The starting design is a nanobody set against the helices of a TetR family transcriptional regulator from Paenibacillus.

Target sequence: MERQIEKQHQMRQKLTNRLLLHVRKNGFQGLKMDEISKIMDISRATLYKYFSTKEDIITFIVSAFVEYIHEIIEDSDSDQLFVQRFQQTFEQTILLKEYITDIFLRELENSYPENYERLKEAMKQREDQELAFYDEGIKEGFFNKIDGRLIIMQDEILSNVLDVKYLMENHLTVYQVLFDYYTLKKFQLFKPDKIKMMDDNLMIPRIEHMAQKISKNLY

Starting nanobody: EVQLVESGGGLVQAGGSLRLSCAASGFTFSNYLMTWYRQAPGKEREWVAAITSNGRAYYADSVKGRFTISRDNSKNTVYLQMNSLKPEDTAVYYCNVGRDILDLLSKDYWGQGTQVTVSS

Folding the sequences together gives this model.
């Protein structure tokens, strides 16, 4: 029973991951179950084996986002160093911005307001934790005294710069943009004497990996 | 079910060599960034090396020139060749596959670790 439930959940994850790449870009309001089965590359009969309605699929996606947000909230309460927490938070922000897009949120609010409220509440909880992290860094002498709300709001620029037209017109790669944004946040946030202590070697392969995958999705 | 199983640890004298292996199953191995971490007693877990899906390798400063990470996608295995070992390399070594940007719904996974002890 438990093994069968876990296998079904894993298949649901695999199928919805295929749909998510489409939905994050184009939304879901116009999609019918037939179109969804084609995007997932399965028969309609197989789709109904795992999901009864489009709402069930979207609810599954929202629940996965909420679960992920709760996981990263728990991780932030660990005894990690400020540098490691900053680097982790940067990667998590890129991840969330790539999937929780303006079009997804707008359509979610219009079509499934209960799911919208679940997701917004989780996002607010993460925002509160990010603010607490920035405040603690200021208190402990790691971060420059900058309003954390501005730092969080600044992340909204990512949707504008991770755009194929912008990148092509300016001869930029996703890697260049992500690494420069990481560098910008690092120098904005950390006091100069703390920057000397930072080891960016881990972030290079992490940013390269993210950039490779985001580039494949864009083009 | 995702599984990562490390092997190849042991006791070795300073200056010696070991090769660690991490056998992976339950996911499309060739699409993922694979990472080695280590944790010495009383210390925080630290990263050691990472290898991208297309085979590019990256290293922590403390192991550059001594360690080599590699992968064999046909065997779903990542390796860590450790040369010129020092007592400071003594730790439990962990294999990791992190959550992918295009697979947000998956989870981070860790192996159980393999002990490496370098005697002086």
């Amino acid at each position: 029973m438990e093994r069968q439930i876990e296998k079904q959940h894993q298949m649901r994850q695999k199928l919805t991951n295929r749909l998510l790449l489409h939905v994050r870009k184009n939304g879901f309001q116009g999609l019918k179950m037939d179109e969804i089965s084609k995007i997932m590359d399965i028969s309609r009969a197989t789709l109904y084996k795992y999901f009864s309605t489009k709402e069930d699929i979207i609810t599954f996606i929202v629940s996965a986002f909420v679960e992920y947000i709760h996981e990263i909230i728990e991780d932030s309460d660990s005894d990690q160093l400020f540098v490691q927490r900053f680097q982790q938070t940067f990667e998590q922000t890129i991840l969330l911005k790539e999937y929780i897009t303006d079009i997804f949120l707008r359509e979610l609010e219009n079509s499934y307001p209960e799911n919208y409220e679940r997701l917004k509440e989780a996002m607010k909880q993460r925002e509160d934790q990010e603010l607490a992290f920035y405040d603690e860094g200021i208190k402990e002498g790691f971060f420059n005294k900058i309003d954390g709300r501005l730092i969080i709001m600044q992340d909204e620029i990512l949707s504008n710069v991770l755009d194929v037209k912008y990148l092509m017109e300016n001869h930029l790669t996703v890697y260049q943009v992500l690494f420069d944004y990481y560098t910008l946040k690092k120098f904005q946030l950390f006091k100069p004497d703390k920057i000397k202590m930072m080891d960016d070697n881990l972030m290079i392969p992490r940013i390269e990996h993210m950039a490779q995958k985001i580039s494949k999705n864009l083009y | 079910e995702v599984q990562l199983v490390e092997s190849g640890g042991g006791l070795v004298q300073a200056g010696g060599s070991l090769r660690l292996s991490c056998a992976a199953s339950g996911f499309t191995f060739s699409n993922y960034l694979m990472t080695w971490y280590r944790q010495a007693p009383g210390k925080e877990r630290e990263w050691v090396a990472a290898i991208t899906s297309n085979g590019r390798a990256y290293y922590a400063d403390s192991v550059k020139g001594r360690f080599t990470i590699s992968r064999d996608n046909s065997k779903n295995t990542v390796y860590l060749q450790m040369n010129s070992l020092k007592p400071e390399d003594t730790a439990v070594y962990y294999c990791n596959v992190g959550r992918d940007i295009l697979d947000l719904l998956s989870k981070d996974y860790w192996g159980q670790g393999t002990q490496v002890t370098v005697s002086s």

The binder's CDR1, CDR2 and nearby framework cover the target helix running from N201 to K213, where binder R56 pairs with target E208. CDR3 lays I101, L102, L104 and L105 across a largely hydrophobic surface that includes target F65, Y68, L95 and Y99. However plausible they seem, all structures and binding effects here are computed predictions, not measurements. Each mutant is made from the best design so far, the incumbent, and compared with it.

What does T52L do in CDR2, where threonine only grazes target P205? The mutant ranks higher and becomes the incumbent. Leucine rests against target E208 and H209, and this added packing probably outweighs the loss of a hydrogen bond from binder S53 to target Q212.

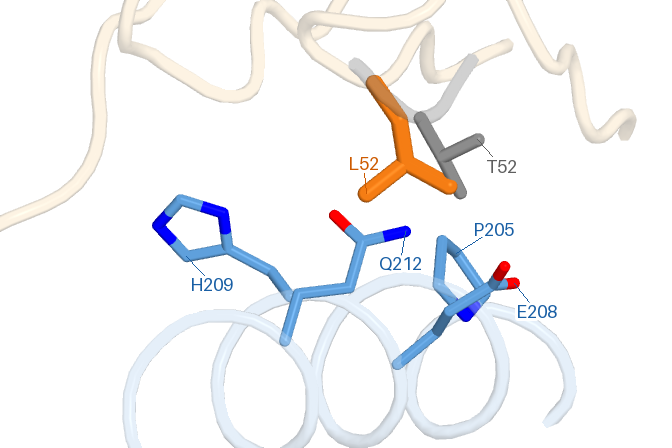
T52L with target P205, E208, H209 and Q212, showing the old side chain in gray, the new in orange and the target's residues in blue. Dashes in these pictures mark polar contacts in a single prediction; some don't hold up in repeat predictions, and the text doesn't count them.

Binder I101 now lies against target F65, Y68 and L95, so what follows from shortening it with I101V? The mutant ranks about level, and isoleucine stays. Valine meets target L95, M210 and K213, and its backbone hydrogen-bonds to Y99. Either branched hydrophobe apparently finds suitable partners.

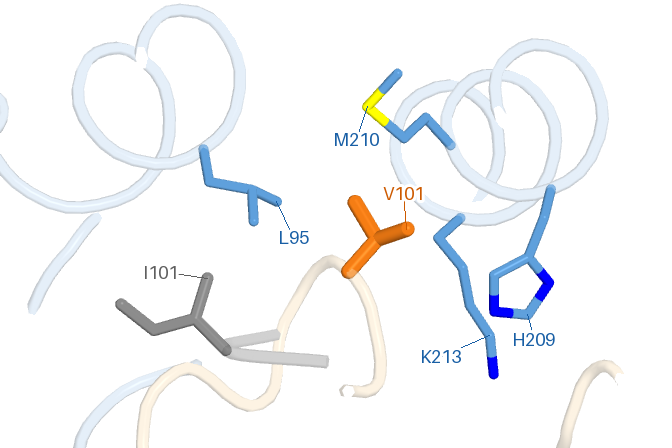
I101V with target L95, H209, M210 and K213, the old binder overlaid on the new pose.

How does T35I fare together with Y58I? Binder T35 in CDR1 has no lasting contact, while Y58 in CDR2 covers target I204 and P205 and hydrogen-bonds to E208. The mutant scores far below the incumbent. Both isoleucines reach P205, but position 58 loses I204 and its hydrogen bond, and binder A50 leaves P205. Removing the ring may be costly, though neither mutation is tested alone.

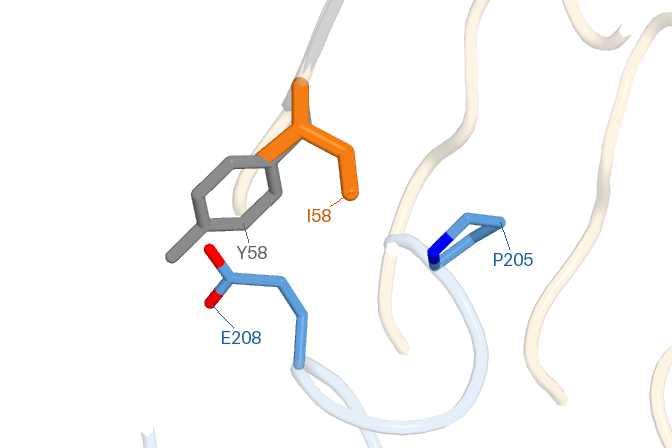
Y58I with target P205 and E208, the old binder overlaid on the new pose.

What if L52R puts a positive charge where leucine touches target E208 and H209? This is expected to reduce affinity sharply. Arginine forms a salt bridge with E208 and a hydrogen bond with target Q212, but gives up H209. Binder R56 already pairs with E208, so a second arginine may crowd the site and fail to repay the cost of shedding its water.

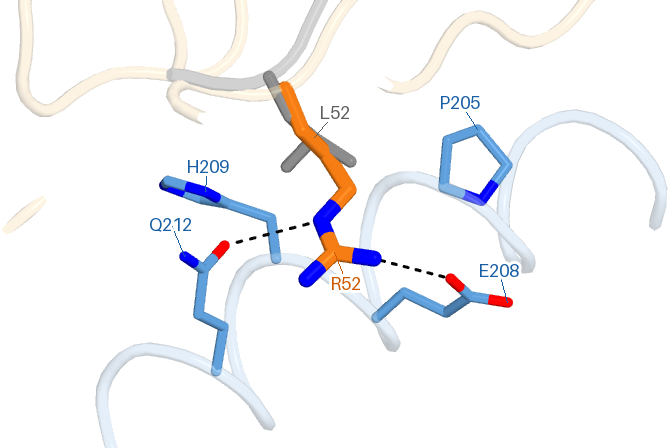
L52R with target P205, E208, H209 and Q212.

What comes of combining Y32S, Y58F and S106Y? Binder Y32 skims target H209, Y58 hydrogen-bonds to E208, and S106 in CDR3 hydrogen-bonds to E67 while touching Y68. The mutant is a better predicted binder, and all three mutations carry forward. S32 still skims H209, F58 keeps the ring against target I204 and P205, and Y106 spreads over target A64, E67, Y68 and E71. Broader aromatic packing plausibly offsets the lost hydrogen bonds, but the credit cannot be divided.

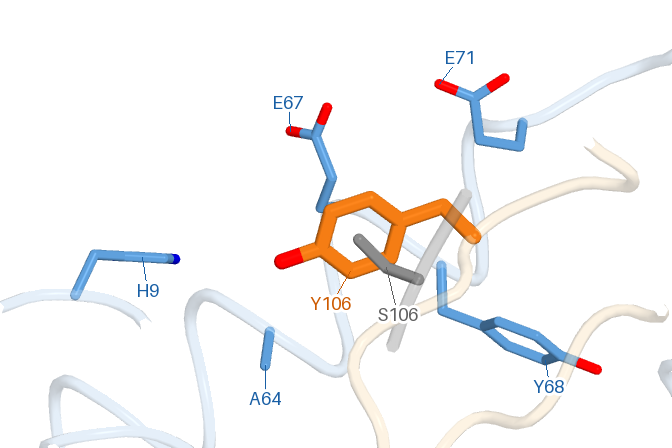
S106Y with target A64, E67, Y68 and E71.

What happens when G98L accompanies the reversals F58Y and Y106S? Binder G98 in CDR3 only brushes target R206, while F58 and Y106 hold the contacts just described. The mutant scores about the same, so the incumbent stands. In an altered pose, Y58 regains its hydrogen bond, L98 leans on target R206 and H209, and S106 makes little contact. Gains and losses may cancel.

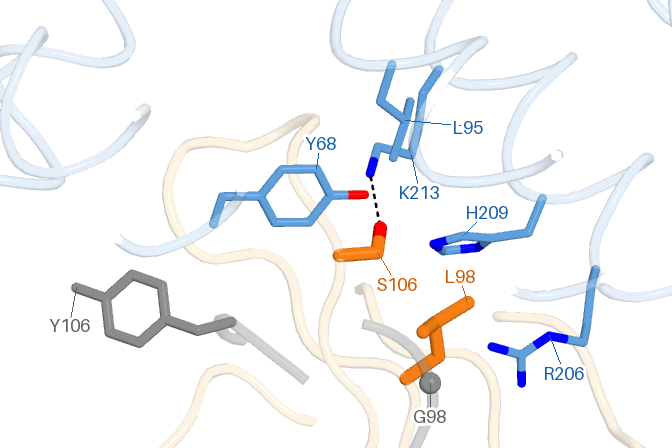
Y106S and G98L with target Y68, L95, R206 and H209, the old binder overlaid on the new pose.

How about G98A with L104G, where binder G98 brushes target R206 and L104 rests on target Q13? This mutant is more likely to bind, by the model, and becomes the incumbent. A98 makes only faint contact, but the binder settles differently, with the backbone of G104 hydrogen-bonding to target Y99. Binder L105 now sits among target F65, Y68, L95 and Y99, binder D103 pairs with R24 and K216, and binder Y106 hydrogen-bonds to E91. Glycine's backbone freedom may permit this arrangement, although alanine could contribute.

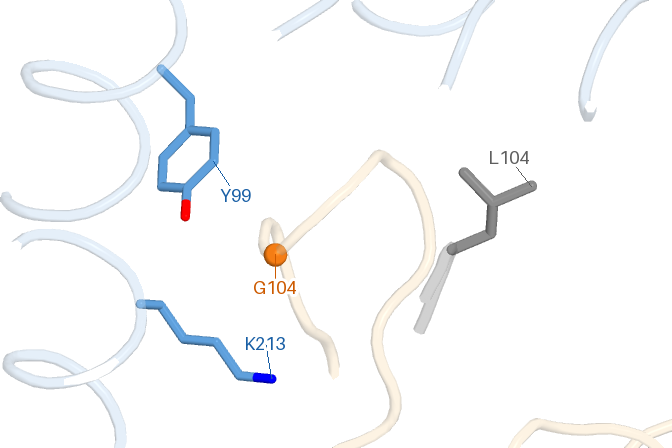
L104G with target Y99 and K213, the old binder overlaid on the new pose.

What is the effect of L33E and F58S, given that binder L33 in CDR1 lies on target P205, R206 and H209, and F58 on I204 and P205? The mutant is a far poorer predicted binder. It cannot be placed reliably on the target, so its contacts are unknown. Two polar replacements probably strip away the hydrophobic cover around P205.

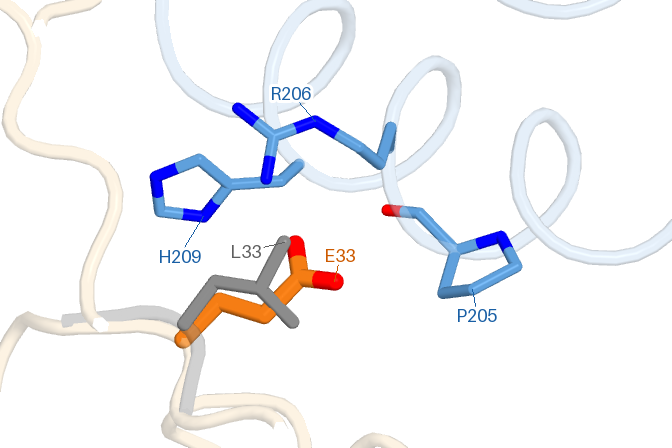
L33E with target P205, R206 and H209, the mutant overlaid on the earlier design's pose.

How does CDR3 respond to D103S, G104N and L105I? Binder D103 touches target L20 and bridges to R24 and K216, G104 bonds to Y99, and L105 fills the patch around F65. The mutant ranks lower. The binder moves, and although N104 hydrogen-bonds to target N17, S103 and I105 scarcely reach the target. The vanished salt bridges and leucine packing are likely costs.

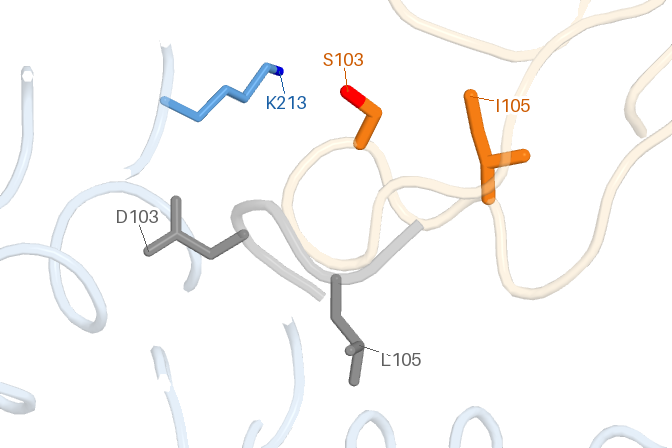
D103S and L105I with target K213, the old binder overlaid on the new pose.

And what of D103N, G104V and Y106F? Binder D103 and G104 start from the same contacts, while Y106 hydrogen-bonds to target E91 and lies against L95, H209 and M210. The mutant scores below the incumbent. In the changed pose, neutral N103 forms no salt bridges, V104 meets target Q13, and F106 moves to A64, E67, Y68 and E71. Losing the charge, the glycine or the hydroxyl could each unsettle the loop.

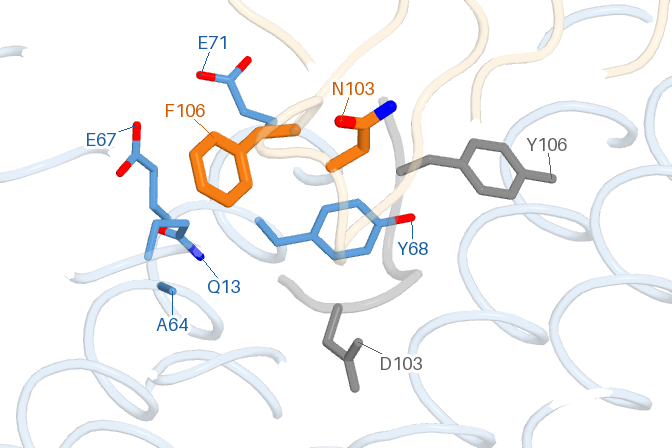
Y106F and D103N with target Q13, A64, E67, Y68 and E71, the old binder overlaid on the new pose.

Where do N31W, D103F and G104T lead? Binder N31 in CDR1 makes a backbone hydrogen bond to target K213, D103 pairs with R24 and K216, and G104 bonds to Y99. Together the mutations are expected to reduce affinity. The binder repositions, leaving W31 and F103 with glancing contacts and T104 with no persistent partner. The larger side chains seem to offer little in return for the lost polar bonds.

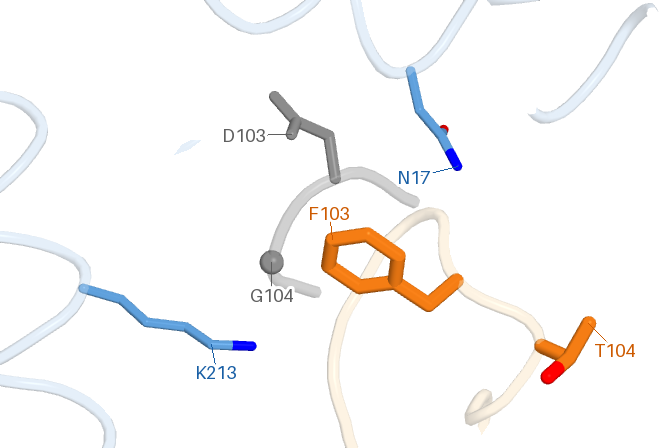
D103F and G104T with target N17 and K213, the old binder overlaid on the new pose.

What do A98M, I101E and Y109H bring to CDR3? Binder A98 lightly touches target R206 and H209, I101 rests on Y68, and Y109 has no regular partner. The mutant is less likely to bind, by the model. M98 fits against target R206, H209 and M210, but E101 loses Y68 and H109 stays unengaged. A charge beside this hydrophobic surface may cost more than methionine gains.

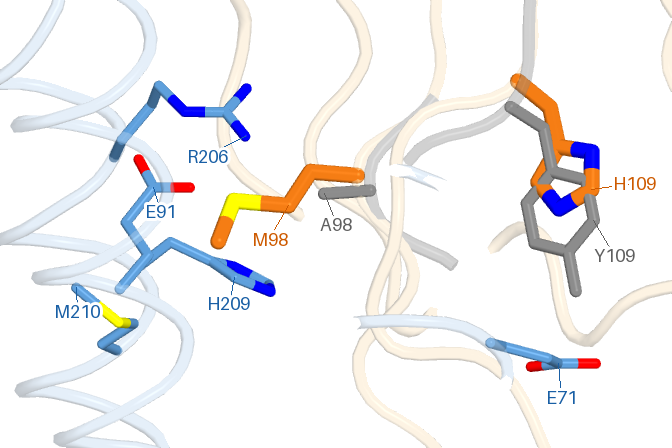
A98M and Y109H with target E71, E91, R206, H209 and M210.

How does S53Y with Y106F compare, when binder S53 grazes target Q212 and Y106 hydrogen-bonds to E91? The mutant is a poorer predicted binder. Y53 gains fuller contact with Q212, but the pose changes and F106 ends up against target Y68 and E71. Both mutants carrying F106 lose this position's contact with E91, suggesting that the hydroxyl helps seat the ring there, though neither isolates it.

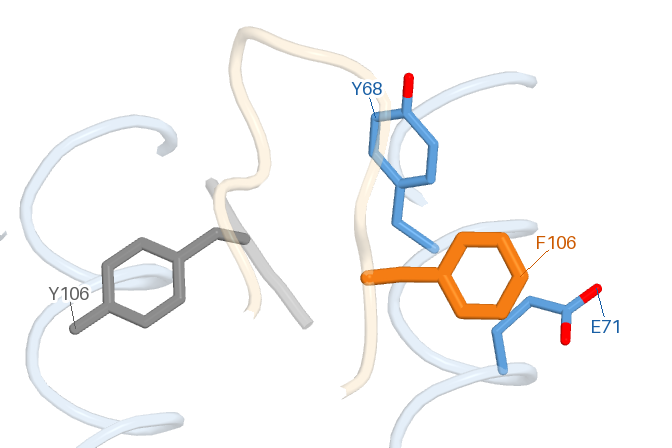
Y106F with target Y68 and E71, the old binder overlaid on the new pose.

What does A50Y do alone, at a CDR2 position where alanine sits against target P205? The mutant ranks far lower. Tyrosine touches both P205 and E208, but the binder is displaced, and framework residues E44, R45 and W47 lose target L81, Q84 and L202, respectively. The space probably suits a methyl group and cannot take a ring without disturbing its neighbors.

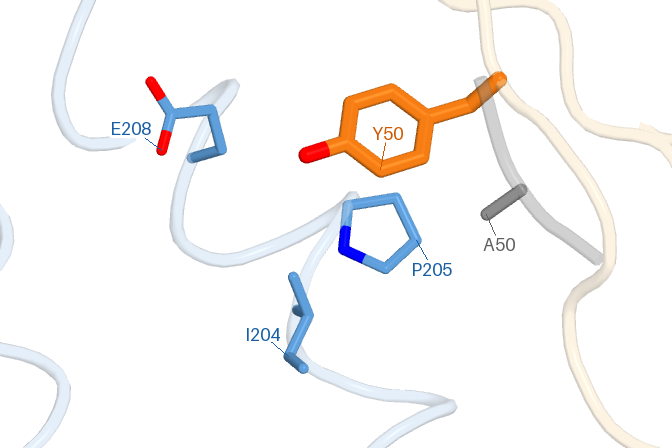
A50Y with target I204, P205 and E208.

What results from L33W, F58L and G104L, with binder L33 and F58 flanking target P205 and G104 bonded to Y99? The mutant scores below the incumbent. The binder sits differently: W33 keeps the same partners as leucine, L58 loses target I204, and L104 trades the backbone hydrogen bond for contact with target L95, Y99 and K213. Shape and loop geometry may matter more here than hydrophobic bulk.

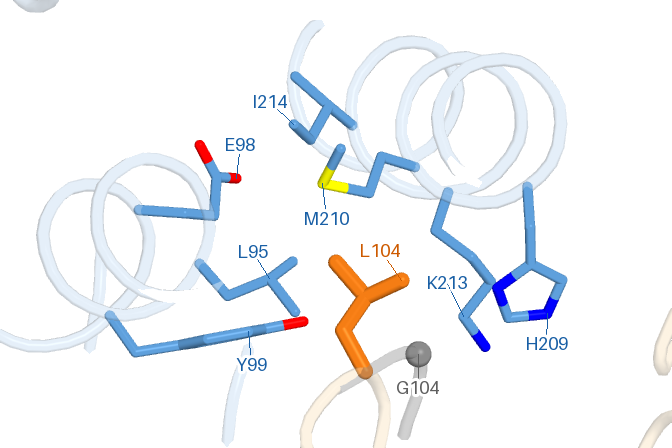
G104L with target L95, Y99, M210 and K213.

What about L105F with Y109F, where binder L105 nestles among target F65, Y68, L95 and Y99, and Y109 lacks a stable contact? The pair is expected to reduce affinity. In the resulting pose, F105 only skims Y68 and F109 remains unengaged. The rigid ring at 105 probably fits the patch less well than leucine, although an indirect effect from 109 is possible.

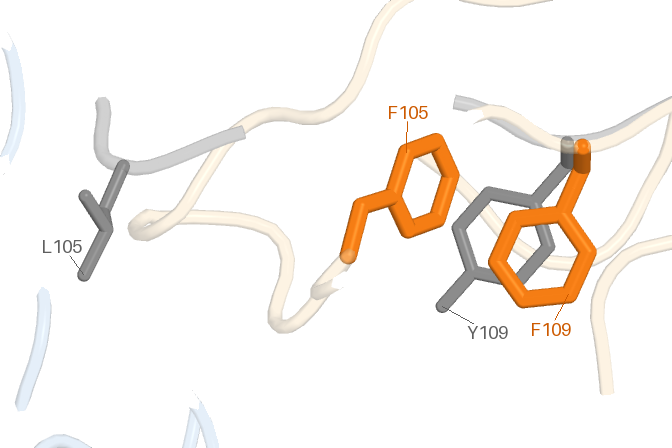
L105F and Y109F, the old binder overlaid on the new pose.

The best design overall carries Y32S, T52L, Y58F, G98A, L104G and S106Y. It ranks far higher than the starting nanobody, and its interface is predicted with confidence.

Final nanobody: EVQLVESGGGLVQAGGSLRLSCAASGFTFSNSLMTWYRQAPGKEREWVAAILSNGRAFYADSVKGRFTISRDNSKNTVYLQMNSLKPEDTAVYYCNVARDILDGLYKDYWGQGTQVTVSS

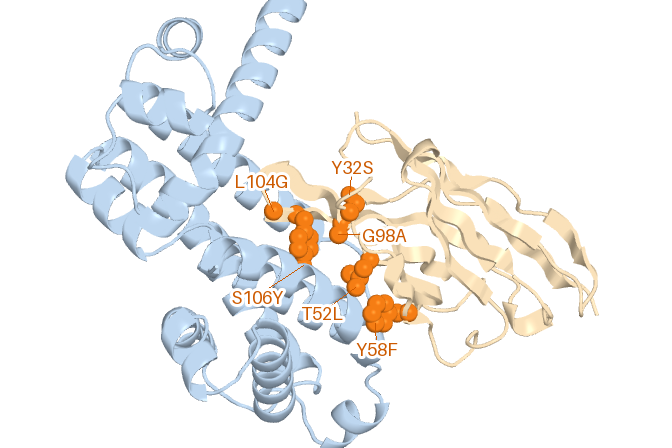
The whole final complex, with the target in pale blue, the binder in pale orange and the side chains that differ from the start as orange spheres.

Around target P205, the predictions favor a closely fitted nonpolar surface on the binder: leucines at 33 and 52, a small alanine at 50 and an aromatic ring at 58, with R56 alongside to pair with target E208. The evidence is clearest at 50 and 52, where mutations appear alone.

In CDR3, they favor isoleucine or valine at 101, glycine at 104, leucine at 105 for the patch of target F65, Y68, L95 and Y99, and tyrosine at 106 to reach target E91. Binder L102 adds hydrophobic contact, while D100, D103 and D108 pair with the target's basic residues. These preferences rest mostly on combined mutations and modelled contacts, so they are less certain.

The predictions argue against bulk at binder position 50 and arginine at 52, and more tentatively against polar replacements at 33, 58 or 101, loss of the charge at 103, and any side chain at 104. They favor residues that fit their own site while leaving the neighboring contacts in place.